Student: A leucine lies beside a tyrosine in a helical stretch of this site. The target is a small CPxCG-related zinc finger protein from Halobacteriales: MDCATCGGDTLLVSAPDLGAYLPGEPETVSVCRSCLSVAPAETEPTDDRTAVAALSTGLPDDPDTALALALFVTLCESLALYRSEIEVLVERIERAGVDPLSALDYLQEDPALDLALDVERRRHQLVQLLD

The starting antibody Fv, numbered sequentially along each chain, is: VH: QVQLQQSGADLVRPGASVKLSCTASGFTSTVNPQHWVKQRPEQGLEWIGRIFIQQGDAKYAPKFQDKATLTADTSSNTAYLQLSSLTSEDTAVYYCGRIDDDDSWGQGTTLTVSS VL: DIVMTQSQKLMSTSVGDRVSITCKASQIIKDNLAWYQQKPGQSPKPLIYLASFRHTGVPDRFTGSGSGTDFTLTINNVQSDDLADYFCLQQNKKPSTFGAGTKLELK

Folding the sequences together gives this model.
């Protein structure tokens, strides 16, 4: 219900695969409907991953890629701490046919979202980091 | 903009324990940990460890494994550093902070261990 | 533990000079290197992260460079306000470790 980042409503989805990139390696994660922040959750999932993909037309239709992109947005809050995880997520998203940097630009302009990430600043740094 | 407020200076006897606090204001990221750093007079900075407040997941430098305990209270968004079996070598300024691109440091807490 | 060596403990300079402060890691740390400034009685102030990214509000005259094991903080056109201690920090492997610091003072 309560996003720790912005106070917005959250979805609770199963993520044993992608939760491995988060502290505590949770099997369930919350995804904020407003800022897309992904966080560990203690409760059982109440939502299907398809609900994540539906949060924005800027997210891929594929639910697994949509969740991976939301996680990528989240981990980009600390490039120093999550560099290795970000590199793996970028490769995974690109393999699914999505350019993560273009997706960031599109998500920033979606009026349904209010990302916590400073996309313009972070985008420049990601270009340098990812070569 | 996270601001970190640390507990006040403390004077304690050798052998005692102390619990220092660090409170973050506002909403904070659940994926960025709080770090603790020790600085002794005329000496450099030493990383003690870090804790993810929401999960209570702590990790320590080996030197501090038996000296320090990191805990957190999610309801008050507060991290704690407990130091045990205090000696004069524990006399230092202790900082909490984020050590990343959202870098914020508390004002420091001076701990004096004196008989 | 990864040892971070700042071989210059004290450097003397003049206002307007260019100063380079070095930091060497005992093993490869990629670019997970940060630089901090500290003045007496104050908390460390972040300058650079990931070897070369300036923190918000840090003047352009501060630049970070290097990768792997050899890193440099360069201060162009030194100002009197830049006289402080400077520390590097690696975050590539736990425990994160600091260099011992380099004090910058006027000649």

Tutor: Those are the target's Leu81 and Tyr82. All structures and binding effects here are computed estimates, untested by experiment.

Student: Round one is heavy-chain P33R with light-chain D31S+S52A. Pro33 rests on target Leu81, Asp31 pairs with Arg83, and Ser52 grazes Gln128. Is it an improvement?

Tutor: No, a large predicted step backward, with no reliable pose. Placing a charge beside Leu81 or losing the salt bridge could be responsible.

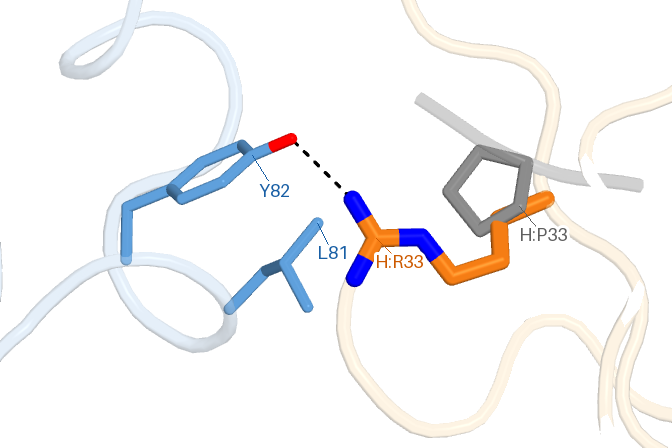
Heavy-chain P33R near Leu81 and Tyr82, with the old side chain gray, the new orange and target residues blue. Throughout, dashed lines are the polar contacts of just the one model drawn; some don't hold up in repeat predictions, and the text doesn't count them.

Student: Next is light-chain N32Y+L50W+F53S. Asn32 grazes target Ala80, Leu50 contacts Leu79 and Ala80, and Phe53 lies on Gln125 and Gln128. Does association weaken or strengthen?

Tutor: It weakens in the model. Tyr32 reaches Arg83 and Ser53 hydrogen-bonds to Gln128, but Trp50 leaves Leu79 and Ala80 for Arg83, Gln125, Gln128 and Leu129. It may be too bulky for leucine's place.

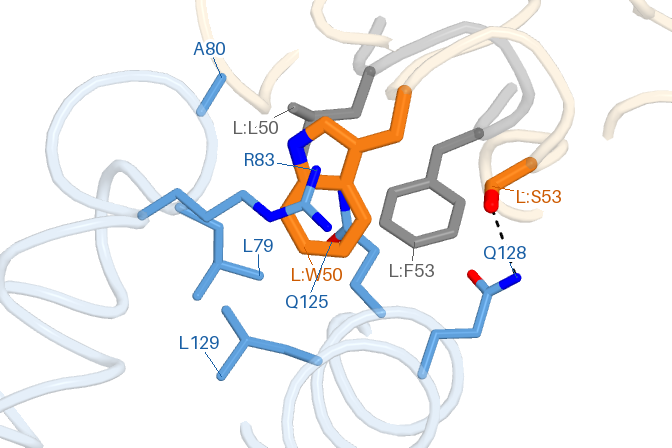
Light-chain L50W+F53S with Leu79, Ala80, Arg83, Gln125, Gln128 and Leu129.

Student: In heavy-chain T28L+V31N, Thr28 skims target Ala4 and Thr5, while Val31 touches Thr74 and Tyr82, bonding to the latter through its backbone. How does recognition change?

Tutor: Predicted recognition improves, making this the incumbent. Leu28 has no steady contact, but Asn31 keeps Tyr82 and hydrogen-bonds to Val38's backbone. Light-chain Lys30 also pairs with Glu87, and Leu50 reaches Arg83. The added polar bonds plausibly help.

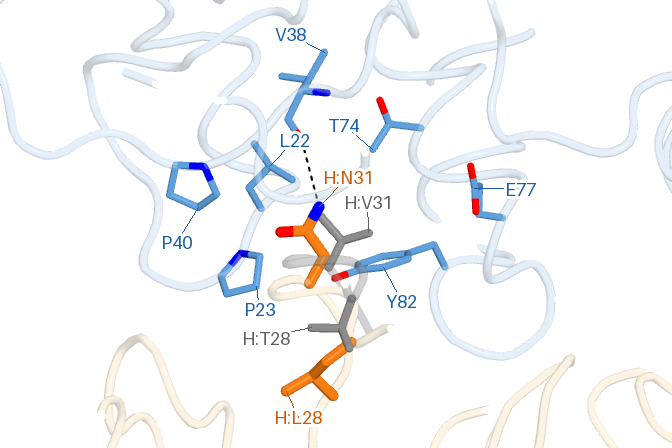
Heavy-chain T28L+V31N with Val38, Thr74 and Tyr82.

Student: Light-chain K93R+S96A changes residues with no steady target contact. Gain, loss or neutral?

Tutor: Neutral, by prediction. Neither replacement engages the target either, so the incumbent stays.

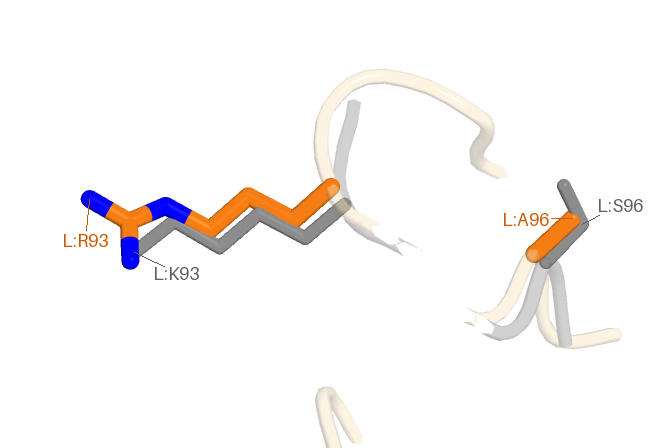
Light-chain K93R+S96A, with no target residue close enough to draw.

Student: What do you expect from heavy-chain P33K with light-chain F53L? Pro33 contacts target Leu81, and Phe53 covers Gln125, Gln128 and Leu129.

Tutor: Much weaker predicted binding, without a dependable pose. Both rounds putting a long cation in place of Pro33 fare badly, suggesting it suits Leu81 poorly, though neither isolates it.

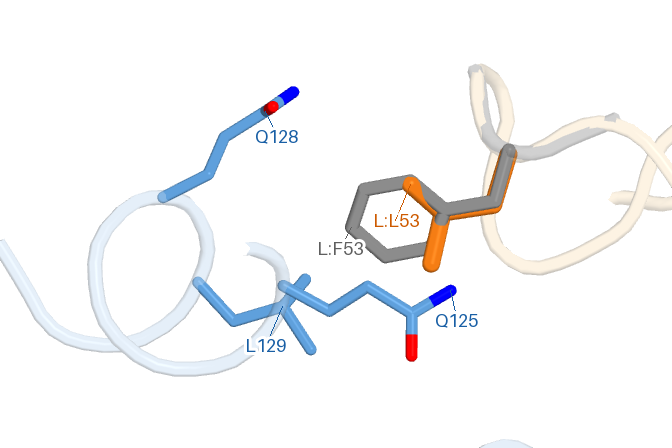
Light-chain F53L laid onto the earlier pose, with Gln125, Gln128 and Leu129.

Student: Take heavy-chain F52I+D101G. Phe52 meets target Pro23. Asp101 touches Ser78, bonds to the Leu79 and Ala80 backbone, and pairs with Arg122. Does this beat the incumbent?

Tutor: No, it is predicted to be far worse, and its placement is uncertain. Glycine cannot supply the carboxylate's bonds, although losing the aromatic ring may also matter.

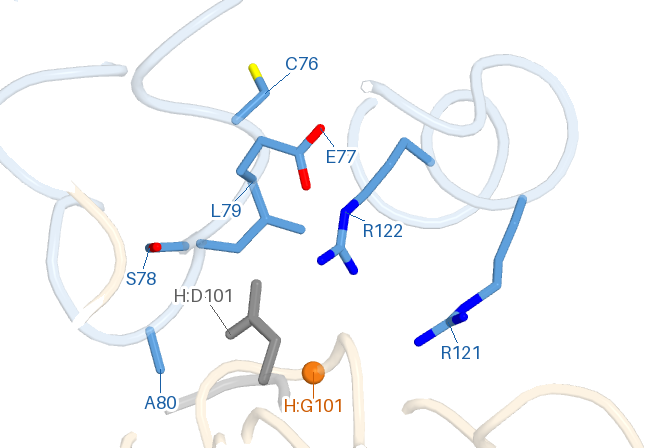
Heavy-chain D101G with Ser78, Leu79, Ala80 and Arg122.

Student: Light-chain Q91L+K93R+P95T replaces residues that have no lasting hold on the target. Stronger or weaker association?

Tutor: Stronger in the model, and it becomes the incumbent. Leu91 settles against Leu81, which heavy-chain Pro33 releases. Arg93 bonds to the Ala20 and Leu81 backbones, contacts Tyr82 and pairs with Glu85, while Thr95 stays clear. K93R made no contact in round four, so its role probably depends on the accompanying mutations.

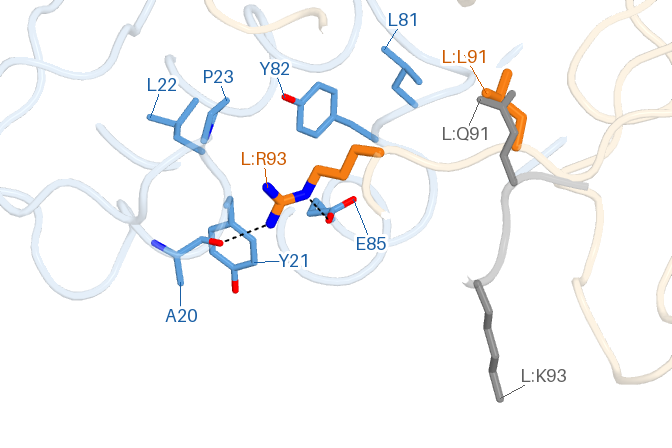
Light-chain Q91L+K93R with Ala20, Leu81, Tyr82 and Glu85, the old binder laid onto the new pose.

Student: Now heavy-chain D101E with light-chain D31L+Y49D. Asp101 holds the target's Leu79 and Ala80 backbone and Arg122, and Asp31 pairs with Arg83. Tyr49 touches Ala80 and bonds to Arg121 and Gln125. What happens to recognition?

Tutor: It worsens sharply in the prediction. Glu101 keeps Arg122 but loses the backbone bonds, perhaps through its extra length. Leu31 trades its salt bridge for contact with Leu129, and Asp49 hardly reaches Gln125.

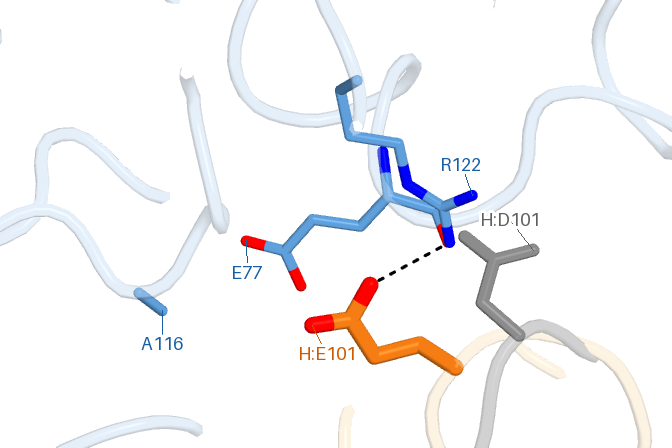
Heavy-chain D101E with Glu77 and Arg122, the old binder laid onto the new pose.

Student: How would you label heavy-chain Q34I with light-chain K94H? Neither original residue steadily touches the target.

Tutor: A predicted gain, which we carry forward. Ile34 stays clear and His94 only brushes Glu85, so their contacts explain little. The effect may be indirect: heavy-chain Pro33 regains Leu81, and Asp100 bonds to Ser78.

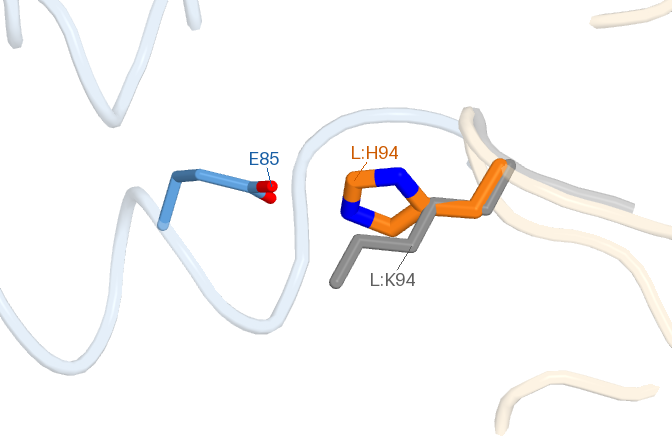
Light-chain K94H with Glu85.

Student: In heavy-chain N31I+N32Q+I99L, Asn31 bonds to target Val38 and Tyr82, Asn32 bonds to Ser78, and Ile99 grazes Leu81. What should this do to binding?

Tutor: Probably nothing, the model says, so the incumbent stands. Gln32 loses Ser78 and Leu99 still grazes Leu81. Ile31 keeps the backbone bond to Tyr82 and packs against Thr74 and Leu75, possibly offsetting the lost hydrogen bonds.

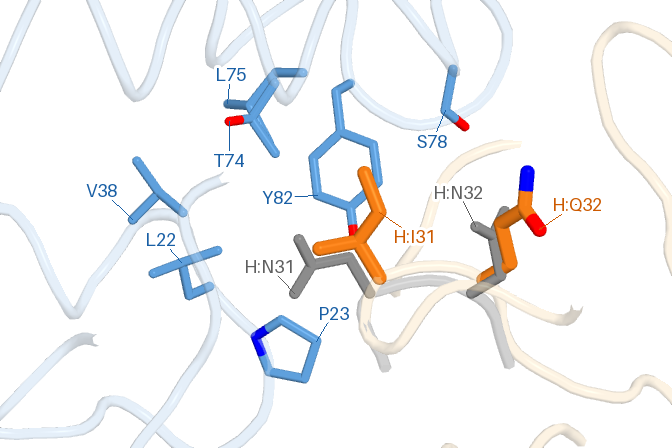
Heavy-chain N31I+N32Q with Val38, Thr74, Leu75, Ser78 and Tyr82.

Student: Consider heavy-chain F27W+D100Q with light-chain Y49H. Phe27 lies on target Ala4 and Thr5, Asp100 bonds to Ser78 and Leu81's backbone, and Tyr49 bonds to Arg121 and Gln125. An improvement?

Tutor: No, a predicted step backward. Trp27 adds a bond to Ala4's backbone, but Gln100 and His49 barely reach their partners. Their lost hydrogen bonds likely outweigh that addition.

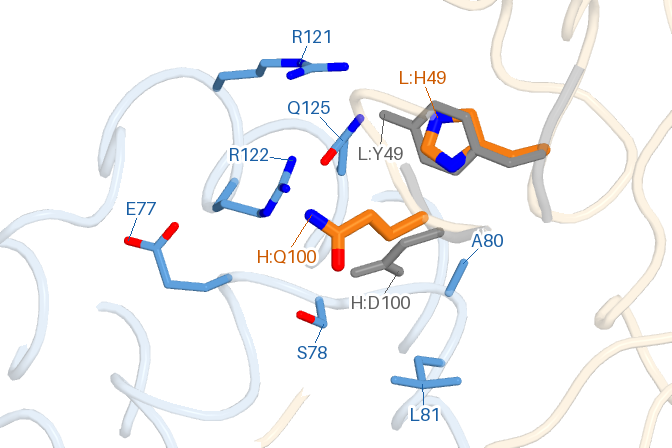
Heavy-chain D100Q and light-chain Y49H with Ser78, Leu81, Arg121 and Gln125.

Student: With light-chain L50R+F53H, Leu50 starts against target Leu79, Ala80, Arg83 and Leu129, and Phe53 against Gln125, Gln128 and Leu129. Does association strengthen or weaken?

Tutor: It weakens greatly in the model. His53 bonds to Gln128 but leaves Leu129. Arg50 keeps the hydrophobic neighbors, yet both it and light-chain Lys30 sit close to Arg83, so repulsion is a likely cause.

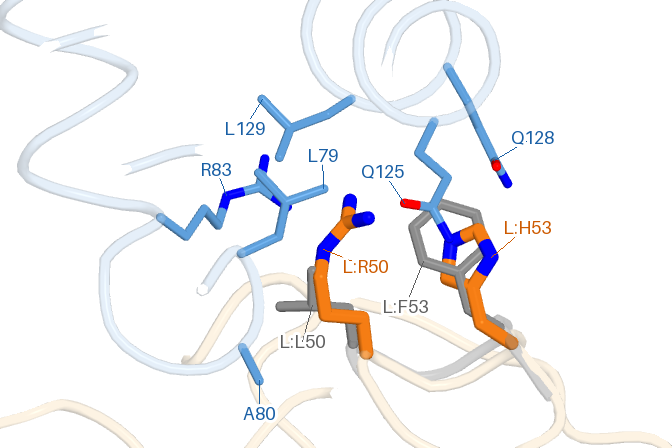
Light-chain L50R+F53H with Leu79, Ala80, Arg83, Gln128 and Leu129.

Student: How does heavy-chain T30M with light-chain L50F alter recognition? Thr30 skims target Pro23, Ala39 and Pro40, and Leu50 has the contacts just described.

Tutor: Predicted recognition worsens. Met30 packs against Pro40 and Phe50 keeps leucine's partners, but heavy-chain Asp101 loses its bond to Leu79, and light-chain Ser52 its bond to Gln128. Extra bulk may displace these neighbors.

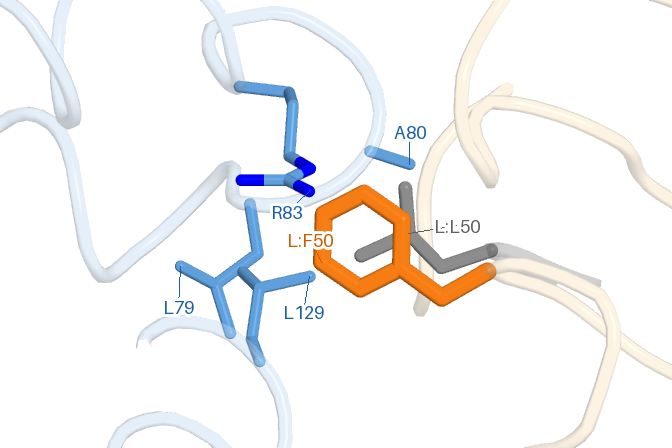
Light-chain L50F with Leu79, Ala80, Arg83 and Leu129.

Student: Heavy-chain F27S with light-chain L91Q changes the residues resting on target Ala4 and Thr5, and on Leu81. Gain, loss or neutral?

Tutor: A computed loss. Ser27 disengages, Gln91 scarcely touches Leu81, and heavy-chain Asp100 stops packing there. Both mutations remove hydrophobic contact, so either could be responsible.

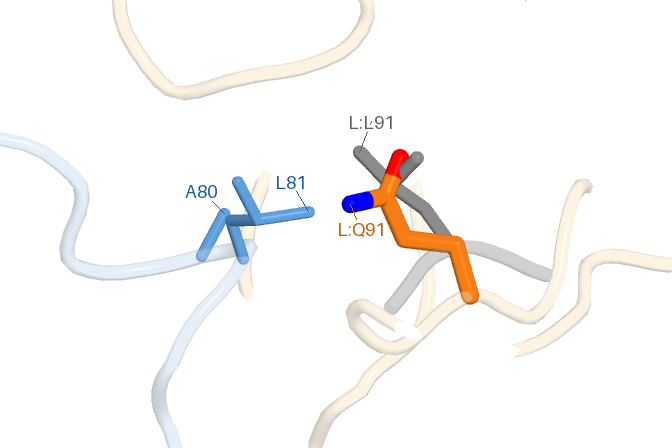
Light-chain L91Q with Ala80 and Leu81.

Student: What would you expect of heavy-chain Q55V with light-chain F53T? Gln55 touches target Pro23, and Phe53 covers Gln125, Gln128 and Leu129.

Tutor: Probably no change in predicted strength, so the incumbent remains. Thr53 only brushes Gln125, but Val55 adds Pro40 and heavy-chain Asp102 pairs with Arg121, which may compensate.

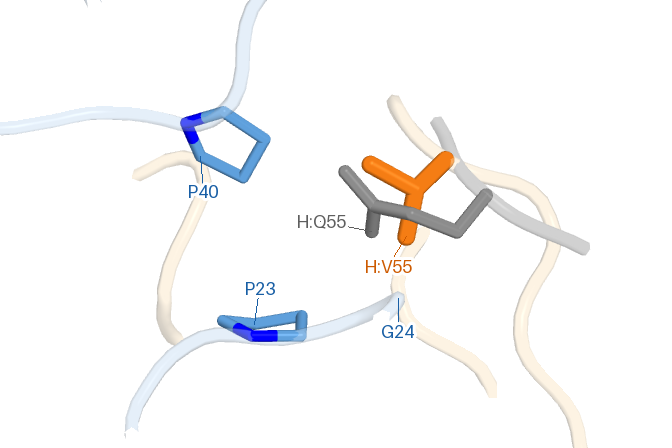
Heavy-chain Q55V with Pro23, Gly24 and Pro40.

Student: Then comes heavy-chain N31I with light-chain D31T. Asn31 bonds to target Val38 and Tyr82, and Asp31 pairs with Arg83. Is that better?

Tutor: No, it is predicted to be on par. Ile31 again contacts Thr74, Leu75 and Tyr82, while Thr31 hydrogen-bonds to Arg83. A neutral polar partner apparently suffices there.

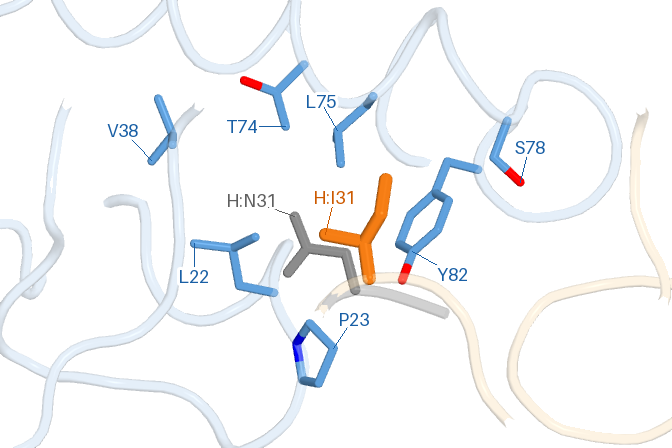
Heavy-chain N31I with Val38, Thr74, Leu75 and Tyr82.

Student: In heavy-chain D100I+D101M, Asp100 bonds to target Ser78 and Leu81, and Asp101 to Leu79, Ala80 and Arg122. Weaker or stronger?

Tutor: Weaker, by prediction. Ile100 touches Ala80, and Met101 lies along Ser78, Leu79 and Ala80. That packing seems a poor substitute for the hydrogen bonds and salt bridge.

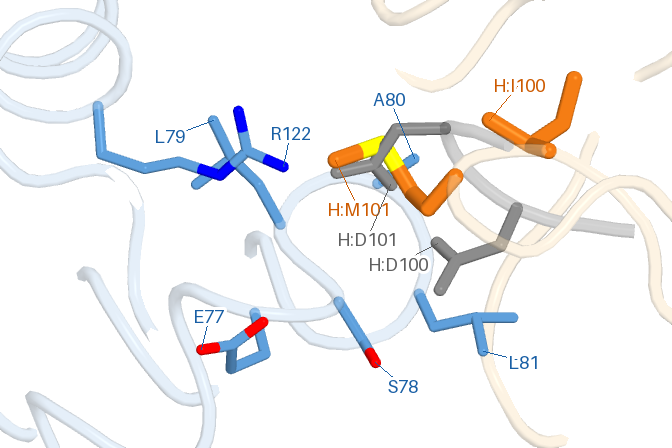
Heavy-chain D100I+D101M with Ser78, Leu79, Ala80, Leu81 and Arg122.

Student: Which design is best overall?

Tutor: The round-nine incumbent, carrying heavy-chain T28L+V31N+Q34I and light-chain Q91L+K93R+K94H+P95T. Its predicted binding is far better than the start's, with a confidently modeled interface: VH: QVQLQQSGADLVRPGASVKLSCTASGFLSTNNPIHWVKQRPEQGLEWIGRIFIQQGDAKYAPKFQDKATLTADTSSNTAYLQLSSLTSEDTAVYYCGRIDDDDSWGQGTTLTVSS VL: DIVMTQSQKLMSTSVGDRVSITCKASQIIKDNLAWYQQKPGQSPKPLIYLASFRHTGVPDRFTGSGSGTDFTLTINNVQSDDLADYFCLQLNRHTSTFGAGTKLELK

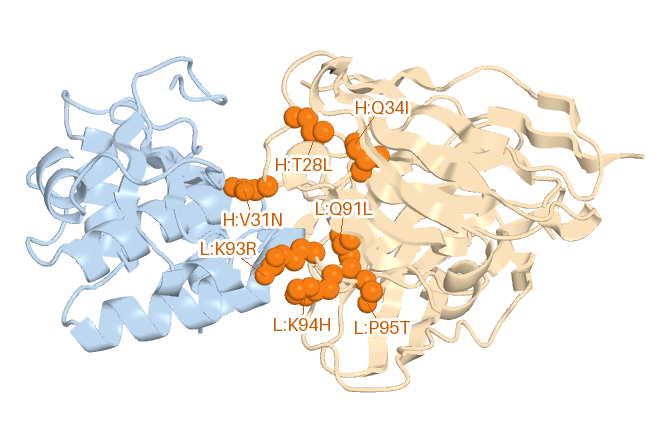
The final complex, target pale blue and binder pale orange, with changed side chains as orange spheres.

Student: So what does this target want?

Tutor: Mutations came in groups, so individual credit is tentative. The predictions favor surrounding target Leu81 with nonpolar side chains, heavy-chain Pro33 and light-chain Leu91, while light-chain Arg93 reaches Glu85. They favor short carboxylates, heavy-chain Asp100 and Asp101, for Ser78, the adjoining backbone and Arg122. Light-chain Tyr49 suits Arg121 and Gln125, Leu50 suits Leu79 and Ala80, and heavy-chain Phe27 covers Ala4 and Thr5.

Heavy-chain position 31 accepts asparagine or isoleucine beside Tyr82, and light-chain position 31 accepts aspartate or threonine facing Arg83. The predictions discourage long cations at heavy-chain 33, aromatic bulk or positive charge at light-chain 50, and replacing either heavy-chain Asp100 or Asp101.